Substitutions in a minibinder against a TetR family transcriptional regulator from Actinomycetes

Target sequence: MYAAYGNKEQLFRKALDRYGEGPAGYLPEAVRKPTARAVAEHLLRGAVLATTLPGRPAGCLSVQGALATGQSGEAAHKLLVEWRKQGEQRVRERFQAALDEGDLPPGTDPAALARYLFTVAYGVAVQAASGVPRERLQETVEIALRAWPA

Starting binder sequence: QSRKEELEEEFDDLTDETIFLFIARQIIDSRIAESSDDDPELRERLERIRERLDEPLDLMQDIVDELEEVEREQ

In silico complex, binder last:
């Protein structure tokens, strides 16, 4: 008799989707912001807020889970990486639209900007999980936003 | 407020736990697969942990199964 791994994988995928859309989720609102700068601000500041919510474990389960499942738990690791890539792709597409509209300087690389923001957001999640308080992470995000191109 | 909305809210309340428990379950599976036959006490403990993780995961799966059934009936 087979375990219901297919059902459990579907359960996990649904949970991840809700995780990104729920009160701790910040990506759907971020990509709807009217300028690329506002997208970046919402995404990074949202990451600080979401990873430091009172009454929830600090950090981000998608980041911590992917680190914990490296060689172990390969199926969960793959799903977490795919889920995170989908989020980054949404931001990349939003920045491409901003570039096409003239909201970003000519020559801007939307993929590199999205990667930059997610690299900072993942670092915020790791630091939050290590007990760094919200106020210190807000300082880090404000430094990162000073590098924004425009 | 429909039954679908009730089930969605119930699942939303359990989202963090579902993610954590699934990850833990996968790690335990990997540990069982790597365990040596010459340490049966470790293997038995890992198997007991797996059983304990499956109970809440099965309950969460029941919520998803009911959601899918409600969606098919609409």
């Amino acid at each position: 008799m087979y375990a219901a791994y297919g059902n459990k994988e579907q359960l996990f995928r649904k949970a991840l989707d809700r995780y990104g859309e729920g009160p701790a989720g910040y990506l759907p609102e971020a990509v709807r912001k009217p300028t690329a700068r506002a997208v970046a601000e919402h995404l990074l500041r949202g990451a600080v807020l979401a990873t430091t919510l009172p009454g929830r474990p600090a950090g981000c389960l998608s980041v911590q889970g992917a680190l914990a499942t490296g060689q172990s738990g390969e199926a969960a690791h793959k799903l977490l990486v795919e889920w995170r890539k989908q989020g980054e792709q949404r931001v990349r597409e939003r920045f491409q639209a901003a570039l096409d509209e003239g909201d970003l300087p000519p020559g801007t690389d939307p993929a590199a900007l999205a990667r930059y923001l997610f690299t900072v957001a993942y670092g915020v999640a790791v630091q939050a999980a290590s007990g760094v308080p919200r106020e210190r992470l807000q300082e880090t995000v404000e430094i990162a936003l000073r590098a924004w191109p425009a | 407020q429909s039954r679908k909305e009730e089930l969605e809210e119930e699942f939303d309340d359990l989202t963090d736990e579902t993610i954590f428990l699934f990850i833990a379950r996968q790690i335990i599976d990997s540990r069982i697969a790597e365990s040596s036959d010459d340490d049966p006490e470790l293997r038995e403990r890992l198997e007991r942990i797996r059983e304990r993780l499956d109970e809440p995961l099965d309950l969460m799966q029941d919520i998803v199964d009911e959601l899918e059934e409600v969606e098919r009936e609409q």

All structures and binding changes described here are computational predictions, not experimental observations.

(1) In predicted binding, the D29I/D54S variant was greatly impaired and gave no reliable complex. Binder Asp29 had hydrogen-bonded to target Tyr5, which an isoleucine side chain cannot do, while Asp54 had no stable contact. The two effects could not be separated, and the starting design remained the running best.

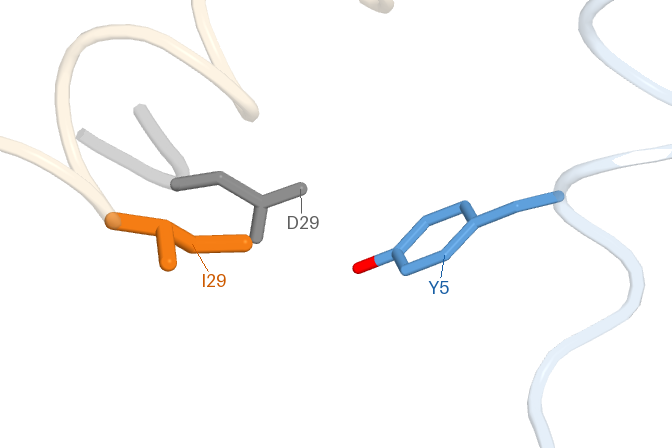
D29I near target Tyr5, overlaid on the earlier pose, with the old side chain gray, the new one orange and target residues blue. Here and below, any dashes link polar atoms that lie close in one sampled model; the text follows the consensus of the predictions, so the two can differ.

(2) For mutant D29I/A33K, predicted binding was sharply diminished, again without a dependable pose. Binder Ala33 had made no lasting target contact, so suspicion fell on the recurring D29I.

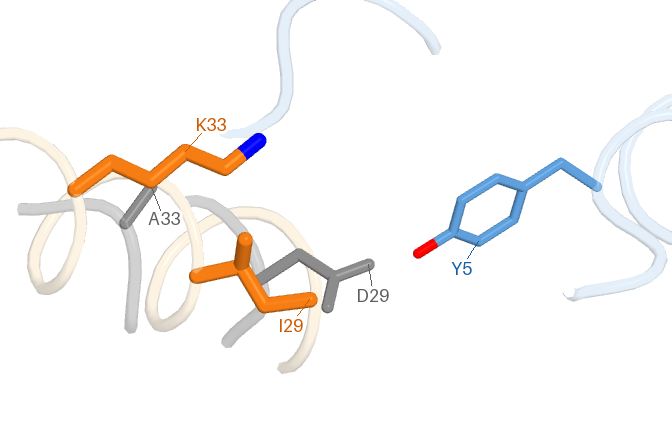
D29I/A33K overlaid on the earlier pose, with target Tyr5.

(3) With the running best as the baseline, T18I/S30D raised predicted affinity. Binder Ile18 lay against target Leu11 and Ala15, as threonine had, but offered them a wholly nonpolar surface. Binder Ser30 had rested on target Ser72, whereas Asp30 hydrogen-bonded to the backbone of Gly73 and Glu74, at the start of a helix, where exposed amides suit a carboxylate. Nearby, binder Phe22, Gln26 and Ile27 gained contacts, though Phe11 and Thr15 lost some. Either substitution may have helped, and both entered the running best.

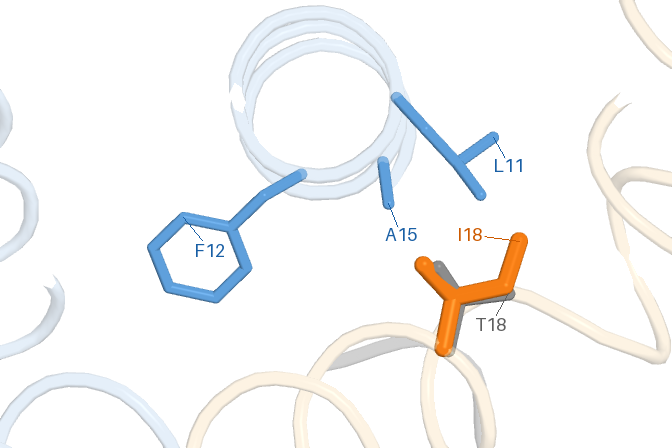
T18I with target Leu11, Phe12 and Ala15.

(4) For the binder carrying Q26S/D29I, modelled association was strongly disfavored relative to the running best, and no credible pose emerged. Binder Gln26 had lain against target Gly73, Ala75 and Ala76. Asp29 no longer had a stable contact in the running best, so losing the Tyr5 hydrogen bond could not explain every setback involving D29I.

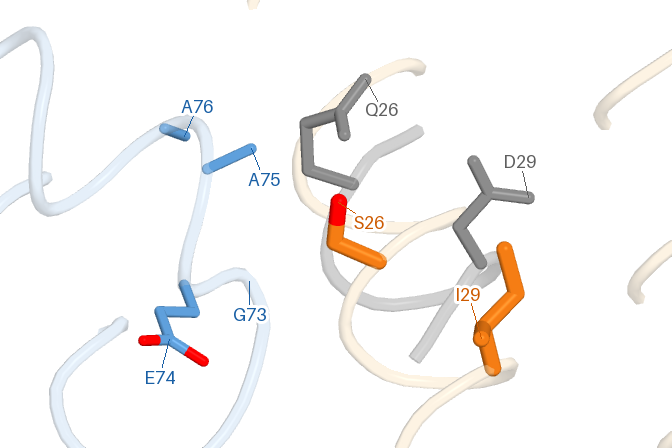
Q26S/D29I overlaid on the earlier pose, with target Gly73, Glu74, Ala75 and Ala76.

(5) The I18P/E34F variant was severely impaired in predicted binding and could not be placed with confidence. Binder Ile18 had covered target Leu11 and Ala15, while Glu34 only grazed Gln71. Proline lacks the amide hydrogen that a helix needs, making distortion of the binder's first helix a plausible cause.

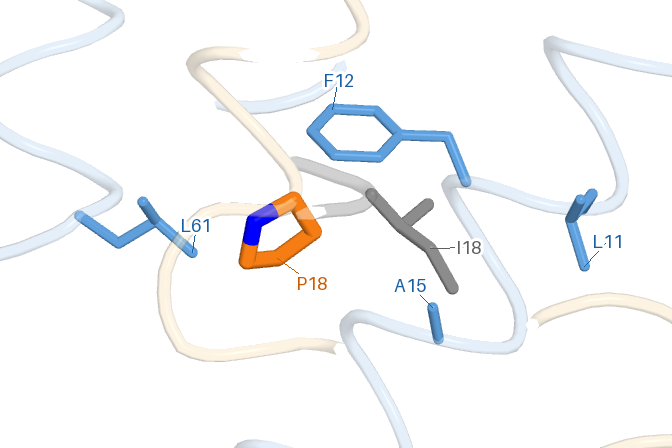
I18P with target Leu11, Phe12, Ala15 and Leu61.

(6) Mutant R31L/D54M showed diminished binding in the model. Binder Leu31 gave up arginine's marginal contact with target Ser72, and Met54 lay against target Lys8 as aspartate had. Binder Gln26 also lost contact with target Gly73, and Ile27 lost its backbone hydrogen bond to Ser72, suggesting a looser hold on that loop.

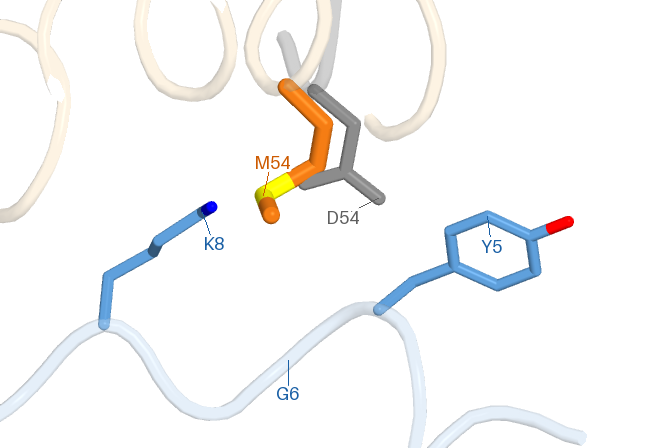
D54M with target Tyr5, Gly6 and Lys8.

(7) Against the running best, Q26S/D54S greatly raised predicted affinity. Where binder Gln26 had only rested on the target, Ser26 hydrogen-bonded to the backbone of Gly73, Ala75 and Ala76. Its short hydroxyl side chain probably helped cap this helix end. Binder Ser54 let go of target Lys8, while Thr15 regained contact with target Ala15 and Tyr19. The new bonds pointed to Q26S, although it was not isolated. Both substitutions were carried forward; their earlier setbacks had each included D29I.

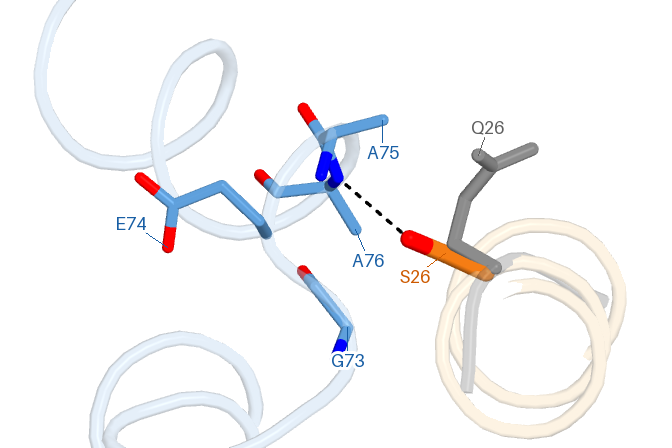
Q26S with target Gly73, Glu74, Ala75 and Ala76.

(8) With D16M/V64M, predicted association was heavily disfavored relative to the running best. Binder Asp16 had formed a salt bridge with target Arg56 and touched Leu61; the uncharged Met16 lay on Tyr19 instead. Binder Met64 met target Lys14 and Ala15, whereas valine had met Leu11. The pose shifted, and although binder Asp13 took over Arg56, Asp12 lost its salt bridge with target Arg18. The original charge pairs may have helped hold the helix in register.

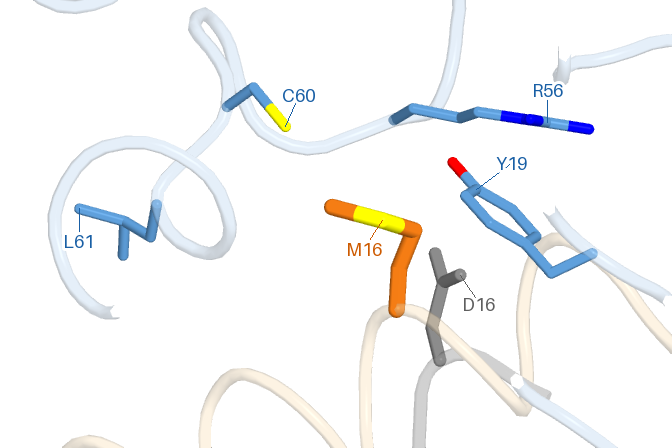
D16M with target Tyr19, Arg56, Cys60 and Leu61.

(9) In the model, binding of the D16M/I19M variant was greatly impaired, with no trustworthy pose. Besides removing the acidic partner of target Arg56, this pair replaced binder Ile19, which had nestled among target Phe12, Ala15, Leu16, Tyr19 and Leu61. Flexible, unbranched methionine may fit that hydrophobic patch less well.

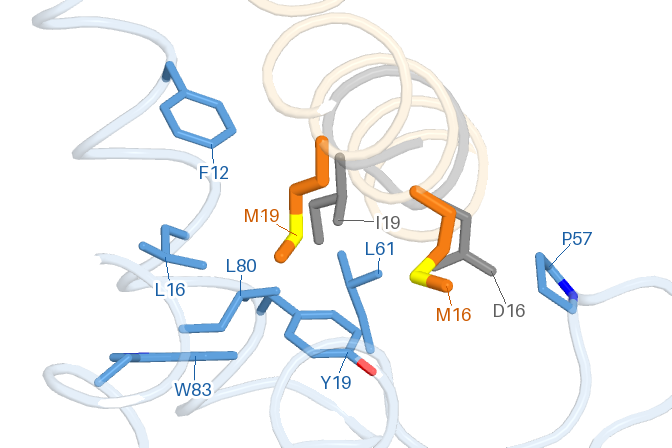
D16M/I19M with target Phe12, Leu16, Tyr19 and Leu61.

(10) For mutant I19M/Q61E, predicted binding fell steeply, and the complex was again uncertain. Binder Gln61 had lain against target Asn7 and Leu11. With Asp16 intact this time, the result added to the suspicion that position 19 needed the shape of isoleucine as well as its hydrophobicity.

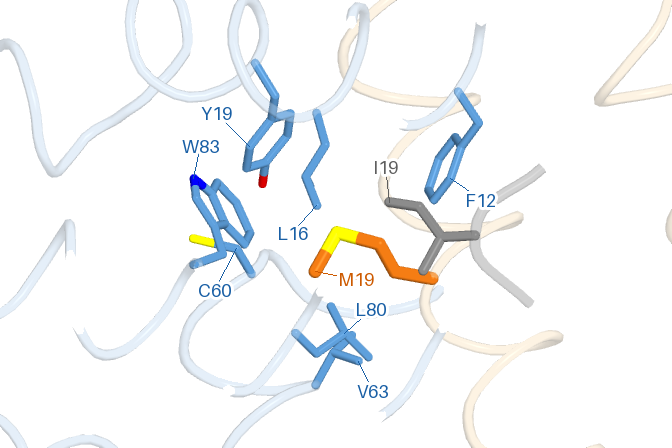
I19M with target Phe12, Leu16, Tyr19 and Trp83.

(11) Relative to the running best, T15A/Q61E lowered computed affinity. Binder Thr15 had reached target Ala15, Arg18 and Tyr19, but the smaller alanine reached only Ala15. Binder Glu61 left target Asn7, kept Leu11 and formed a salt bridge with Lys8. The new charge pair did not yield a net gain.

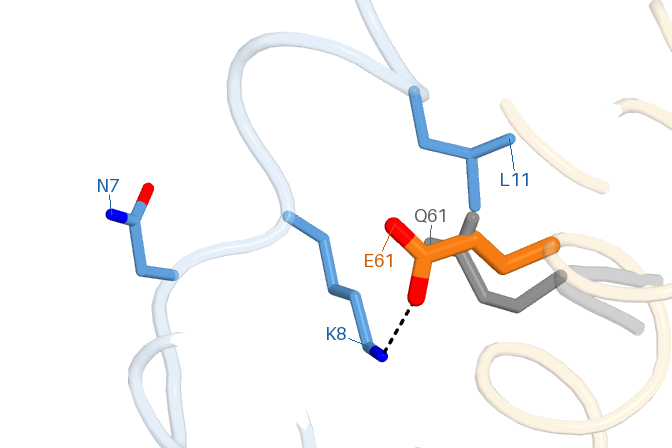
Q61E with target Asn7, Lys8 and Leu11.

(12) For the binder carrying I23V/I27M, predicted association was less favorable than for the running best. Binder Val23, a carbon shorter than isoleucine, kept target Phe12 but no longer reached Leu80. Met27 kept target Thr69 and Gly73 but lost Ser72, and binder Thr15 slipped from Tyr19. Even these conservative exchanges appeared to thin the packing.

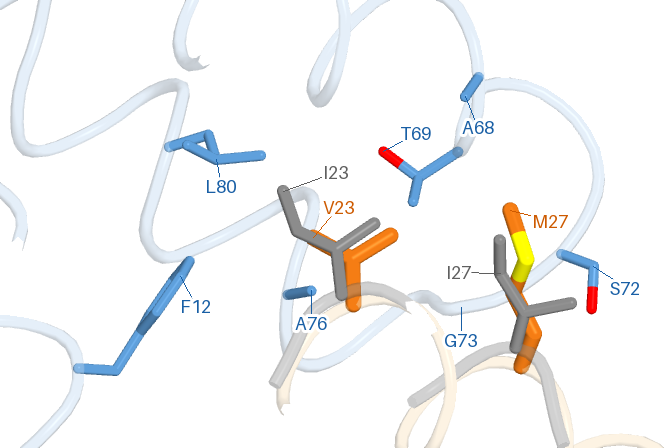
I23V/I27M with target Phe12, Thr69, Ser72, Gly73 and Leu80.

(13) The T15A/I19M variant was predicted to bind far more weakly, and no convincing pose was found. Binder Thr15 and Ile19, one helical turn apart, had both touched target Ala15 and Tyr19. I19M had now accompanied a lost pose with three different partners, whereas T15A had left one intact in trial 11, making methionine the likelier cause.

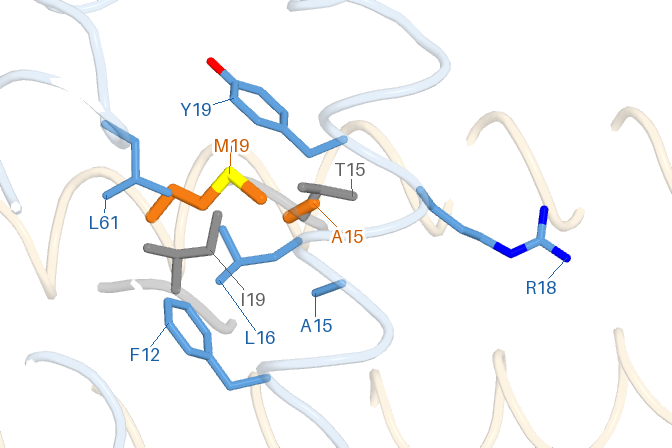
T15A/I19M with target Phe12, Ala15, Leu16, Arg18 and Tyr19.

(14) Mutant S26H/D30P had greatly diminished predicted binding and no reliable placement. Binder Ser26 and Asp30 had both hydrogen-bonded to the target backbone between Gly73 and Ala76. Histidine was probably too bulky for the serine site, while proline has no side-chain hydrogen-bonding group and could bend the binder helix.

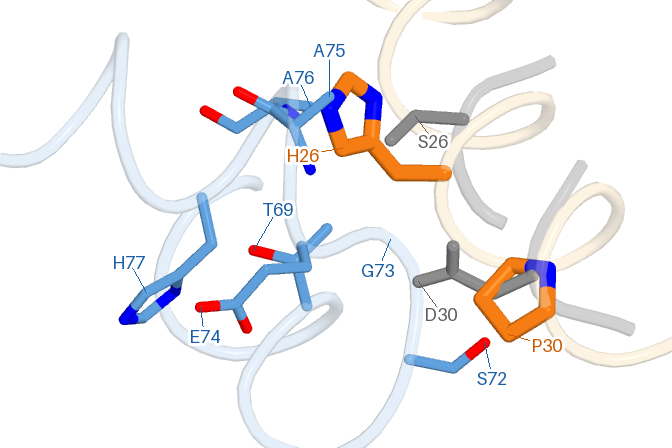
S26H/D30P overlaid on the earlier pose, with target Ser72, Gly73, Glu74, Ala75 and Ala76.

(15) Taking the running best as the baseline, T15A/D30S sharply lowered predicted affinity. Binder Ala15 again touched only target Ala15. Ser30 bonded to the backbone of target Ser72 in place of Gly73 and Glu74. Binder Ser26 lost its packing against target Gly73 and Ile27 lost Ser72, although Ile23 gained Gly65. The drop exceeded that in trial 11, which shared T15A, suggesting that aspartate suited the helix end better than serine.

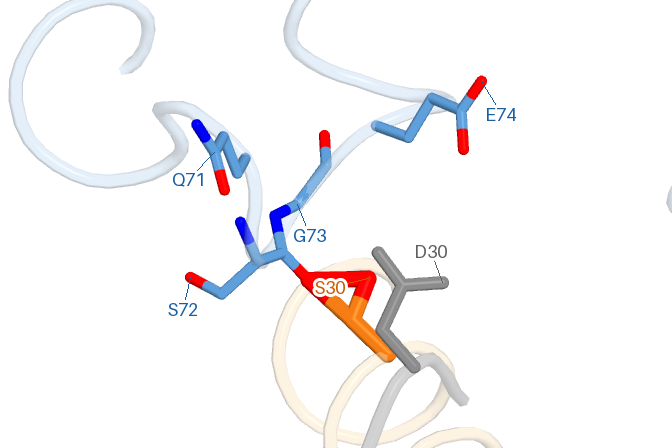
D30S with target Gln71, Ser72, Gly73 and Glu74.

(16) With F11L/E34R, modelled association was strongly disfavored. The ring of binder Phe11 had spanned target Lys14, Ala15 and Arg18, but leucine retained only Arg18, which binder Thr15 no longer touched. Binder Arg34 gained a hydrogen bond to the backbone of target Gln71, and Val64 reached Lys14. These gains apparently did not make up for the broad aromatic surface.

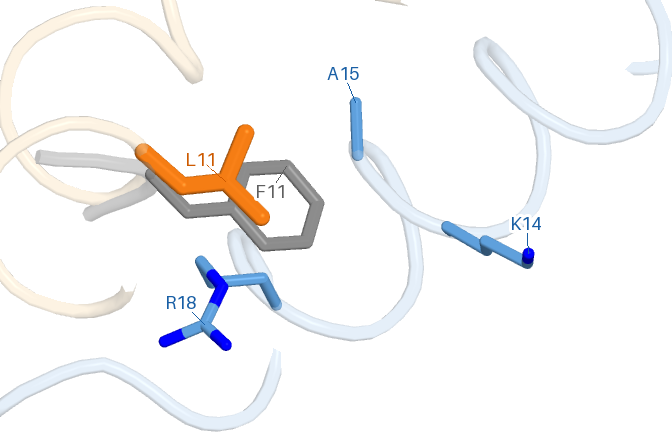
F11L with target Lys14, Ala15 and Arg18.

(17) Predicted binding of the Q1P/Q61E variant was impaired. Binder position 1 had no stable target contact as either residue, so the loss probably arose at position 61. There, glutamate again formed a salt bridge with target Lys8 but gave up glutamine's contacts with Asn7 and Leu11. Since binder Asp58 already paired with Lys8, another acid may have added little.

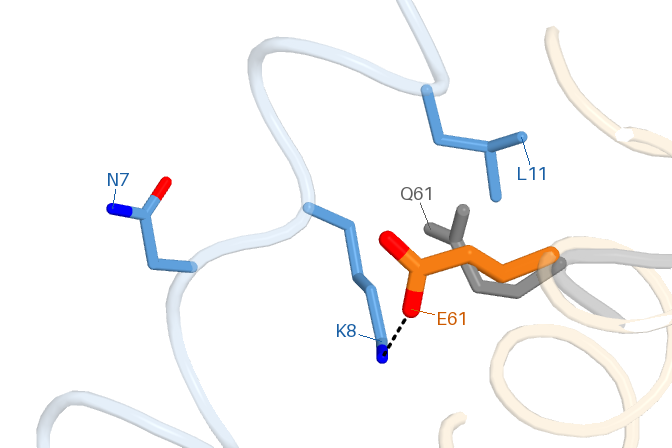
Q61E with target Asn7, Lys8 and Leu11.

(18) For mutant F22L/R25Q, computed binding dropped sharply, leaving no dependable complex. Binder Phe22 had linked target Lys8, Glu9 and Phe12 on one helix with Ala76 and Leu79 on another, whereas Arg25 merely brushed Lys8. Leucine was probably too small to span that site.

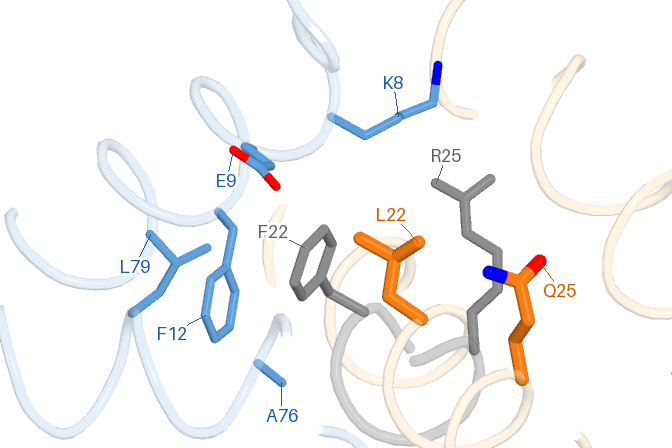
F22L/R25Q overlaid on the earlier pose, with target Lys8, Glu9, Phe12, Ala76 and Leu79.

(19) Compared with the running best, Q61M/E68H lowered predicted affinity. Binder Met61 kept target Asn7 and Leu11 and added Lys8, but His68 lost glutamate's salt bridge with Lys14. Binder Arg25 came close to the like-charged target Lys8, and Thr15 and Val64 lost contacts, although Phe11 gained Leu11. Poorer charge matching may have outweighed the added packing.

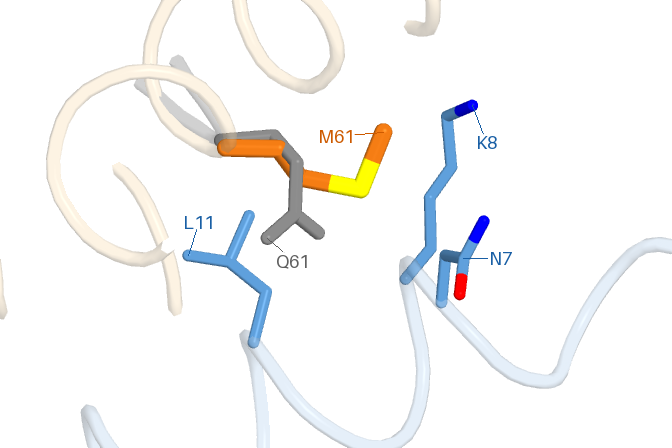
Q61M with target Asn7, Lys8 and Leu11.

The best design overall came from trial 7 and carried T18I/Q26S/S30D/D54S. Its interface was modelled with confidence, and it was predicted to bind far better than the starting design.

Final binder sequence: QSRKEELEEEFDDLTDEIIFLFIARSIIDDRIAESSDDDPELRERLERIRERLSEPLDLMQDIVDELEEVEREQ

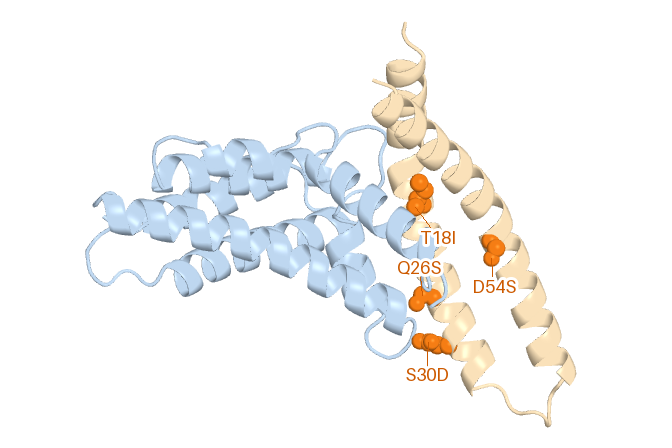
The final complex, with the target pale blue, the binder pale orange and side chains that differ from the start as orange spheres.

Because substitutions were made in pairs, preferences at single positions remained inferences. The predictions favored a closely fitted, largely hydrophobic face on the binder's first helix. This comprised aromatic rings at 11 and 22, threonine at 15, and isoleucines at 18, 19, 23 and 27, covering the target from around Leu11, Phe12, Ala15 and Tyr19 across to Thr69, Ala76 and Leu80. At the helix end formed by target Gly73 to Ala76, they favored short backbone-binding side chains, namely binder Ser26 and Asp30. Around this core, binder Asp12, Asp16, Asp58 and Glu68 paired with target Arg18, Arg56, Lys8 and Lys14, respectively, and neutral Gln61 and Val64 lay against target Leu11.

The predictions disfavored variants with smaller side chains at binder positions 11, 15, 22 or 23, methionine at 19, proline within the first helix, or the loss of an acid at 16, 30 or 68. Glutamate at 61 fared poorly despite its added salt bridge, as did isoleucine at 29, for reasons the contacts did not fully explain.